Client: The target is phosphoribosyl-ATP pyrophosphatase from Alphaproteobacteria.

Target sequence: MSDSLHRLHAAVLDARHRDPARSRTAKLFADGLPKIAKKVAEEAIELSLEALQRDREAAIRESADLIYNLTVLWAALDIAPTEVWGELDRRERLYGIAEKLPKGGGARRRRQARQPALTLAPLPR

Starting nanobody: QVQLVESGGGLVQAGGSLRLSCAASGFTDDILFMAWYRQAPGKEREWVAAINVRKGTTRYADSVKGRFTISRDNAKNTVYLQMNSLKPEDTAVYYCNVIIFSDSLGLGFYWGQGTQVTVSA

Co-folded model of the target and the binder:
Amino acid sequence: MSDSLHRLHAAVLDARHRDPARSRTAKLFADGLPKIAKKVAEEAIELSLEALQRDREAAIRESADLIYNLTVLWAALDIAPTEVWGELDRRERLYGIAEKLPKGGGARRRRQARQPALTLAPLPR
Amino acid sequence: QVQLVESGGGLVQAGGSLRLSCAASGFTDDILFMAWYRQAPGKEREWVAAINVRKGTTRYADSVKGRFTISRDNAKNTVYLQMNSLKPEDTAVYYCNVIIFSDSLGLGFYWGQGTQVTVSA
């Protein structure tokens, strides 16, 4: 186990089966996907406000709250954190910094045995 | 339909106080945040204050911290901005902003029409 995100994901999966009256995580799963999505949106907005205040300590705490709620959301969608990090790695390989390009265009990518013979592909729509 | 109505603006001398109100009606979804923004002539609209409806926590721009207080009436969807120790640089149109979450549509952002605040030297 290499980092705290993997431990958090494992803890979130374990908490899914706990008593909702005694586990906040279990309650989120019992409430369902719309409520989980709402929590993610709320924490993201709160983090943005803390950034506008330049409140570093609050931003650290709220970033942790946001990441927690993201792991609950991912679990509700049967997404593992490694799949999200895999997408970041894909963008880095194709575009350098993990940037999102505008929709609508580009060339198909052809795989070769050697890096970096690949032509960059546009972002998916 | 949804409406945001600001009131309480006006002309006041420097050092004075005003209280703005924003009555939110017609919202059927959860309100996540209520906020105030302002726009002075020739400038971009800037954030002033916000309240997290669920937590009750308040946040303020540095330029108004300690002078302005955002609050909410628990029985109504009404947000207030108490503005004390007003300065000429507080002169602007003040806008109410509401952020909602719809289970079917996700985030929604709504703006009022604004109320003028003028602070004379």

All structures and binding effects here are computed rather than measured, so they may be mistaken.

What does D30T/R59V/F101Y/L107H do to the binder in the first trial?

Consultant: It is predicted to impair binding severely. Binder D30 originally forms a salt bridge with target K38, and R59 with target E46, E50 and D55, while F101 and L107 lean on target A41. Losing those charge pairs probably hurts, but the variant cannot be placed reliably, so its contacts are unknown. The starting design remains the baseline.

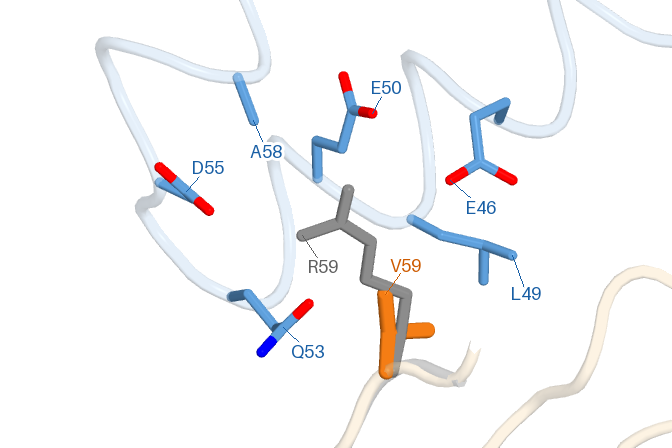
R59V is overlaid on the earlier pose near target E46, E50 and D55, with the old side chain gray, the new orange and target residues blue. Only one of the repeated predictions is pictured each time, with dashes for its possible hydrogen bonds; the description keeps to bonds found in a majority of the models.

Client: What about F33Y/N52F?

Consultant: Computed binding goes down sharply. Binder F33 lies against target E42, I45, E46 and L49, and binder N52 hydrogen-bonds to both glutamates. No dependable structure emerges, though a phenylalanine side chain cannot supply those bonds.

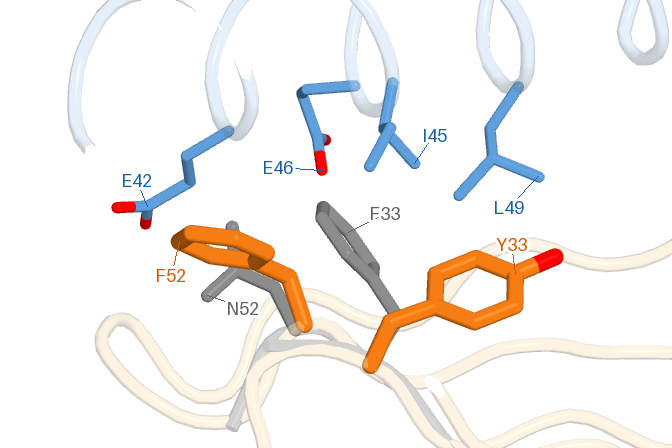
F33Y/N52F is overlaid on the earlier pose beside target E42, I45, E46 and L49.

Client: And D30W/F33V/T57N/R59N?

Consultant: That variant is far less likely to bind, by the model. Its placement is uncertain, but it removes the binder's F33 ring and the salt-bridging charges of D30 and R59. Binder T57 only grazes target E46, so presumably has less to lose.

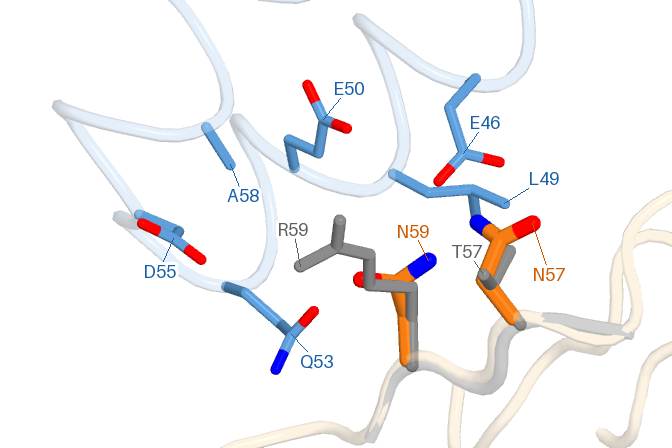
T57N/R59N appears on the earlier pose near target E46, E50 and Q53.

Client: How does F33I/I99L fare?

Consultant: It is predicted to diminish binding greatly. Binder F33 and I99 both touch target I45. The new contacts are unresolved, but since both replacements remain hydrophobic, shape seems to matter here.

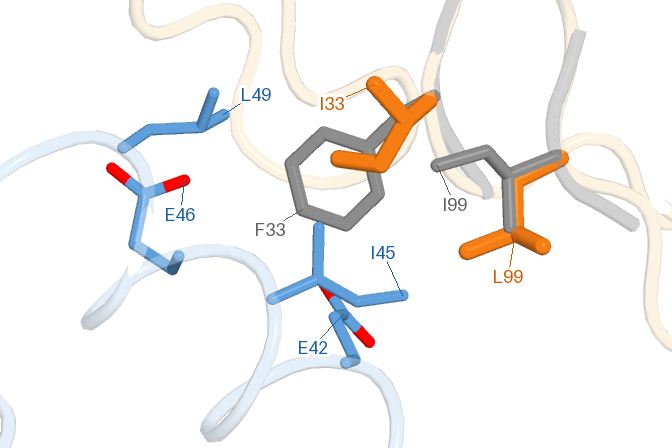
F33I/I99L appears on the earlier pose beside target I45 and L49.

Client: What happens with I99T/L107F?

Consultant: Computed binding falls steeply. Binder I99 and L107 cover target I45 and A41, respectively. Threonine adds polarity and phenylalanine adds bulk at this nonpolar patch; either could be responsible, and no trustworthy pose settles it.

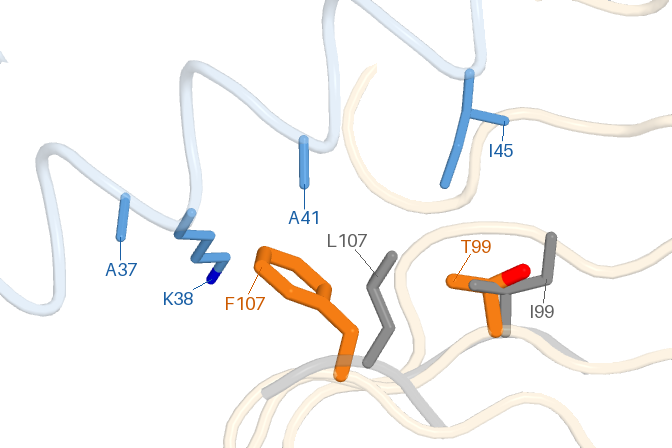
I99T/L107F is shown with target A37, K38, A41 and I45.

Client: And K55R/F101L?

Consultant: It is predicted to impair binding heavily, leaving no clear pose. Binder K55 pairs with target E43 and E62, while binder F101 rests on target A37, K38 and A41. Charge is preserved, so the lost ring or arginine's different shape may be the cause.

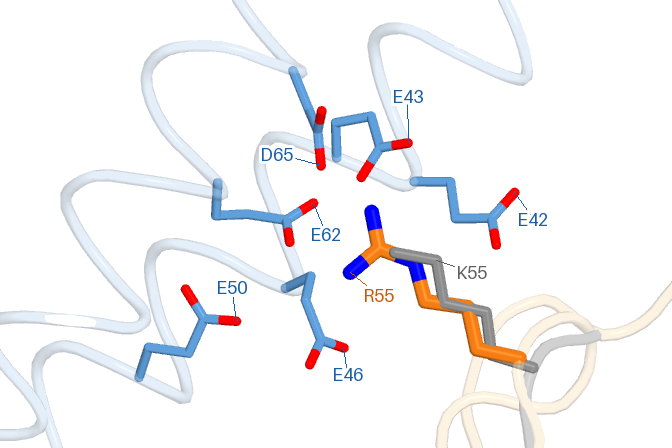
K55R is superimposed on the earlier pose near target E43, E46 and E62.

Client: What does F33Y/R54F/K55S/T57G do?

Consultant: The model makes binding much less likely. The binder gives up the charges linking R54 to target E42 and K55 to target E43 and E62, and adds a hydroxyl to its F33 ring. With the new arrangement uncertain, these effects cannot be separated.

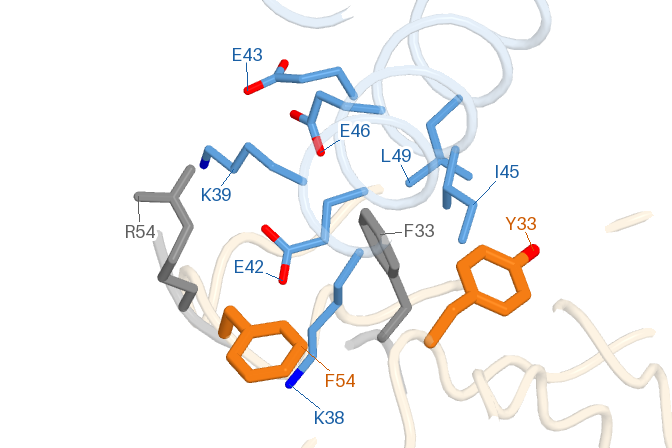
F33Y/R54F is shown with target K39, E42, I45 and E46.

Client: How about N52V/T57R?

Consultant: Computed binding goes down. Valine cannot reproduce binder N52's hydrogen bonds to target E42 and E46, a plausible cause. Without a reliable pose, what the arginine reaches is unknown.

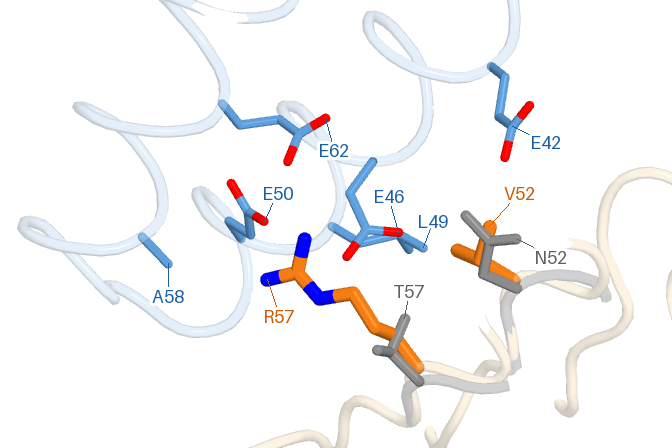
N52V/T57R is superimposed on the earlier pose near target E42, E46, E50 and E62.

Client: And F33V/A50L?

Consultant: This pair is predicted to diminish binding drastically. Binder F33 and A50 both meet target L49. Enlarging one apparently fails to offset shrinking the other, although the resulting contacts are unclear.

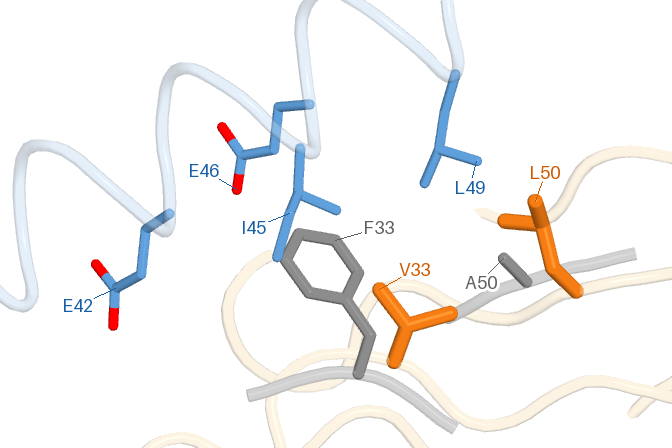
F33V/A50L is shown beside target E42, I45, E46 and L49.

Client: What comes of L32R/R54K/T57N/L107H?

Consultant: Computed binding drops a long way, with no settled placement. Binder L32 lies against target K38, where arginine might be repelled. Histidine may also suit target A41 less well than the binder's nonpolar L107 does.

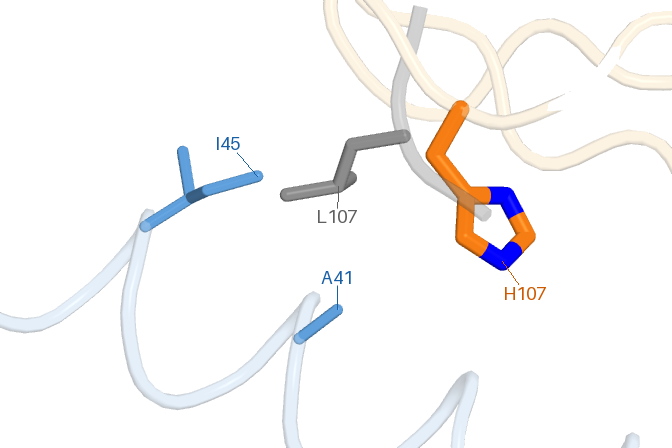
L107H is overlaid on the earlier pose beside target A41 and I45.

Client: And D30H/F33W/R54S/R59S?

Consultant: It is less likely to bind, by the model. The new geometry is doubtful, but losing the salt bridges of binder D30, R54 and R59 could explain this, as could the larger ring at position 33.

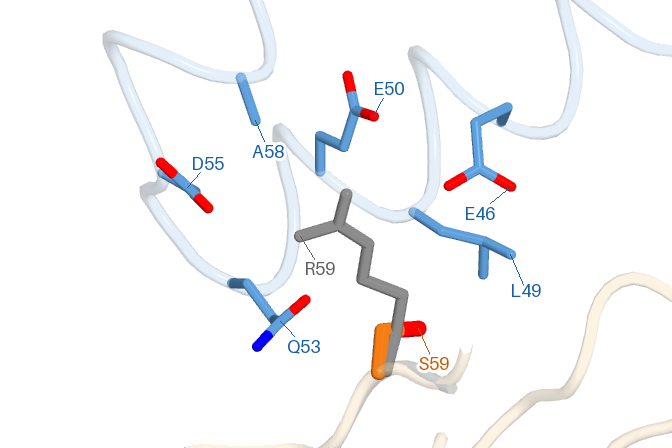
R59S appears on the earlier pose near target E46, E50 and D55.

Client: What does F101W do?

Consultant: It is predicted to improve binding, and joins the baseline. Tryptophan touches target A37, K38 and A41 just as phenylalanine does, perhaps covering them more fully. Elsewhere, binder D103 gains a salt bridge to target K35, binder Y60 a backbone hydrogen bond to target Q53, and binder N52 close contact with target E46. Binder R59 loses its hydrogen bond to target Q53 and its bridge to D55.

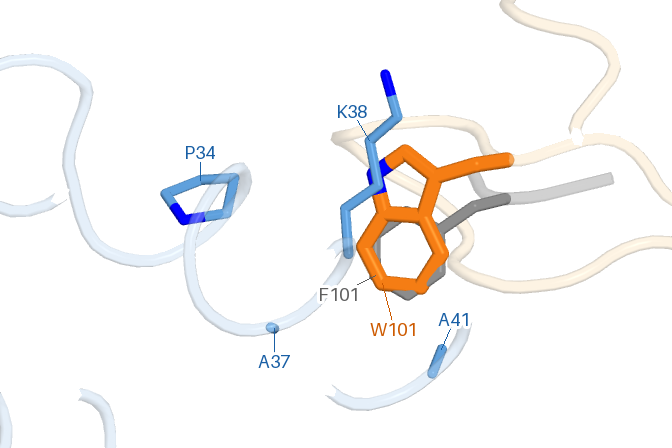
F101W is shown with target P34, A37, K38 and A41.

Client: How about R54G/T58A?

Consultant: Computed binding goes up, and both replacements carry forward. Binder R54 pairs with target E42 but sits near the positive target K39; glycine makes no lasting contact. Position 58 brushes target Q53 before and after. Relieved repulsion may help, yet binder K55 now approaches that same lysine and binder N52 loses its snug fit against target E46, so the contacts explain little.

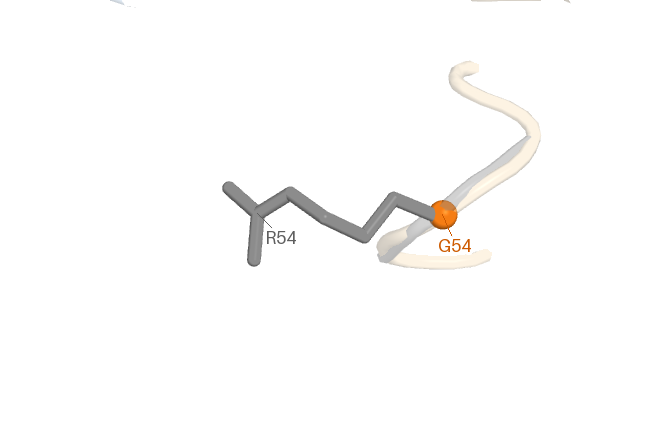
R54G is shown with the old binder overlaid on the new pose and no target residue close enough to draw.

Client: And K55I?

Consultant: It is predicted to impair binding. Binder K55's salt bridge to target E43 disappears, and isoleucine merely skims target E46. Binder W111 also loses contact with target A121. The positive charge seems worth keeping despite nearby target K39.

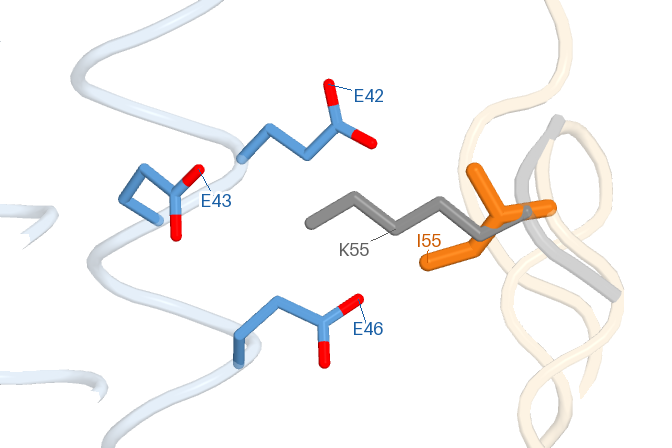
K55I is shown beside target E42, E43 and E46.

Client: What about N97K?

Consultant: Computed binding is essentially unchanged, so the baseline keeps N97. That asparagine hardly reaches target L120 and A121, and lysine finds no stable partner. Binder F109 and W111 lose touch with target P122 and A121, respectively, suggesting those contacts matter little.

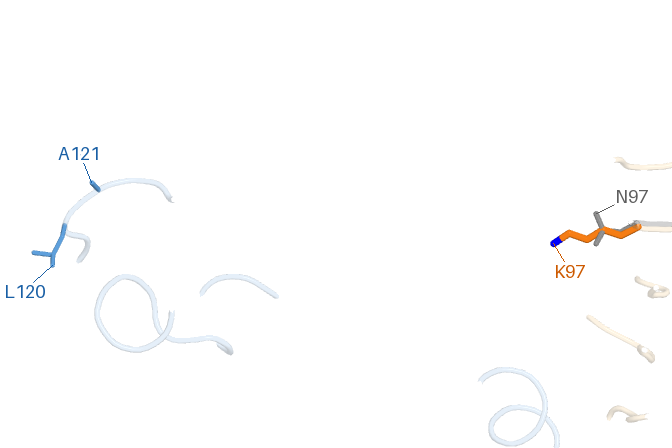
N97K is shown near target L120 and A121.

Client: How does D30K/F33E/L107M/F109G fare?

Consultant: It is far less likely to bind, by the model, and its contacts cannot be established. Binder K30 would face target K38, and binder E33 target E42 and E46, so repulsion is plausible at both sites. The other replacements alter side chains touching target A41, A121 and P122.

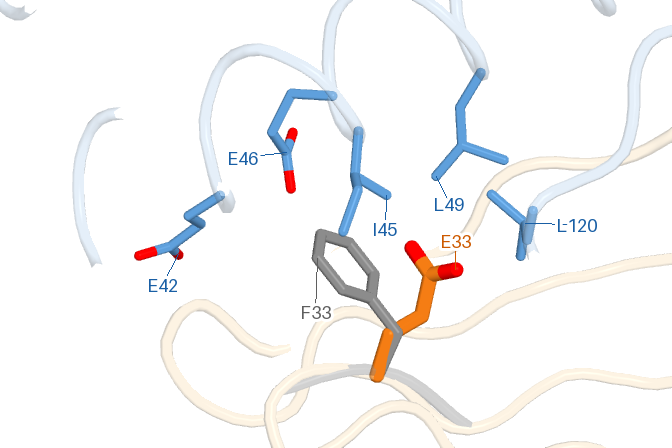
F33E is overlaid on the earlier pose near target E42, I45, E46 and L49.

Client: And T28I/L32M/T57R/G108Q?

Consultant: This set is predicted to boost binding and enters the baseline. Binder M32 keeps leucine's contact with target K38 and adds E42. Where T57 has no stable partner, R57 forms salt bridges with target E50 and E62, though near the positive target R61. Binder positions 28 and 108 make no lasting contact before or after, and binder W111 loses target A121. The added contacts may explain the gain, but no replacement is tested alone, and T57R also appears in the unfavorable N52V/T57R pair.

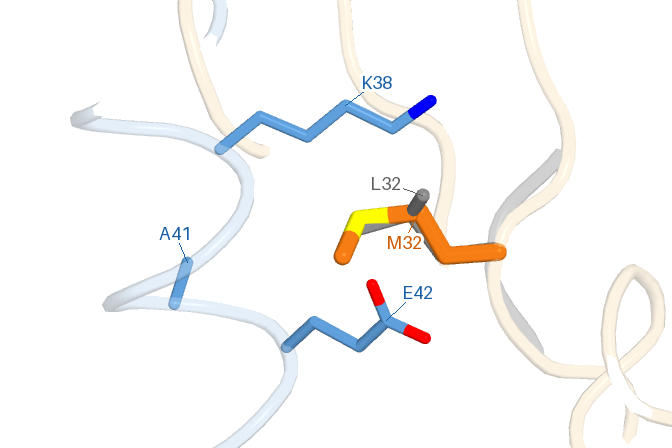
L32M is shown with target K38, A41 and E42.

Client: Which design is best overall?

Consultant: The one carrying T28I/L32M/R54G/T57R/T58A/F101W/G108Q. It is predicted to bind far better than the start, with moderate confidence in its modelled interface.

Final sequence: QVQLVESGGGLVQAGGSLRLSCAASGFIDDIMFMAWYRQAPGKEREWVAAINVGKGRARYADSVKGRFTISRDNAKNTVYLQMNSLKPEDTAVYYCNVIIWSDSLGLQFYWGQGTQVTVSA

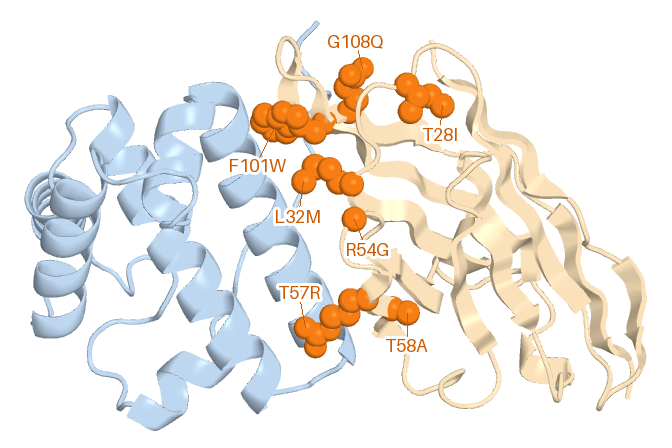
The final complex shows the target in pale blue, the binder in pale orange and side chains that differ from the start as orange spheres.

Client: What does this target want from a binder?

Consultant: The predictions favor hydrophobic cover along the target's helical A37, A41, I45, L49 and L52, supplied by binder F33, W47, A50, I99, W101 and L107. Tryptophan at 101 is the only replacement shown to help on its own.

Alongside, they favor positive binder residues at 55, 57 and 59 facing target E42, E43, E46, E50 and E62, with binder N52 providing hydrogen bonds. Among these, K55 has the most direct support. Target K38 and K35 take the opposite charge, from binder D30 and D103, while binder M32 lies against K38.

They argue against removing the charges at binder 30, 55 or 59, making 52 nonpolar, or adding positive charge beside target K38. Keeping binder F33 also looks prudent: every variant replacing it has lower computed binding, although each carries other replacements too.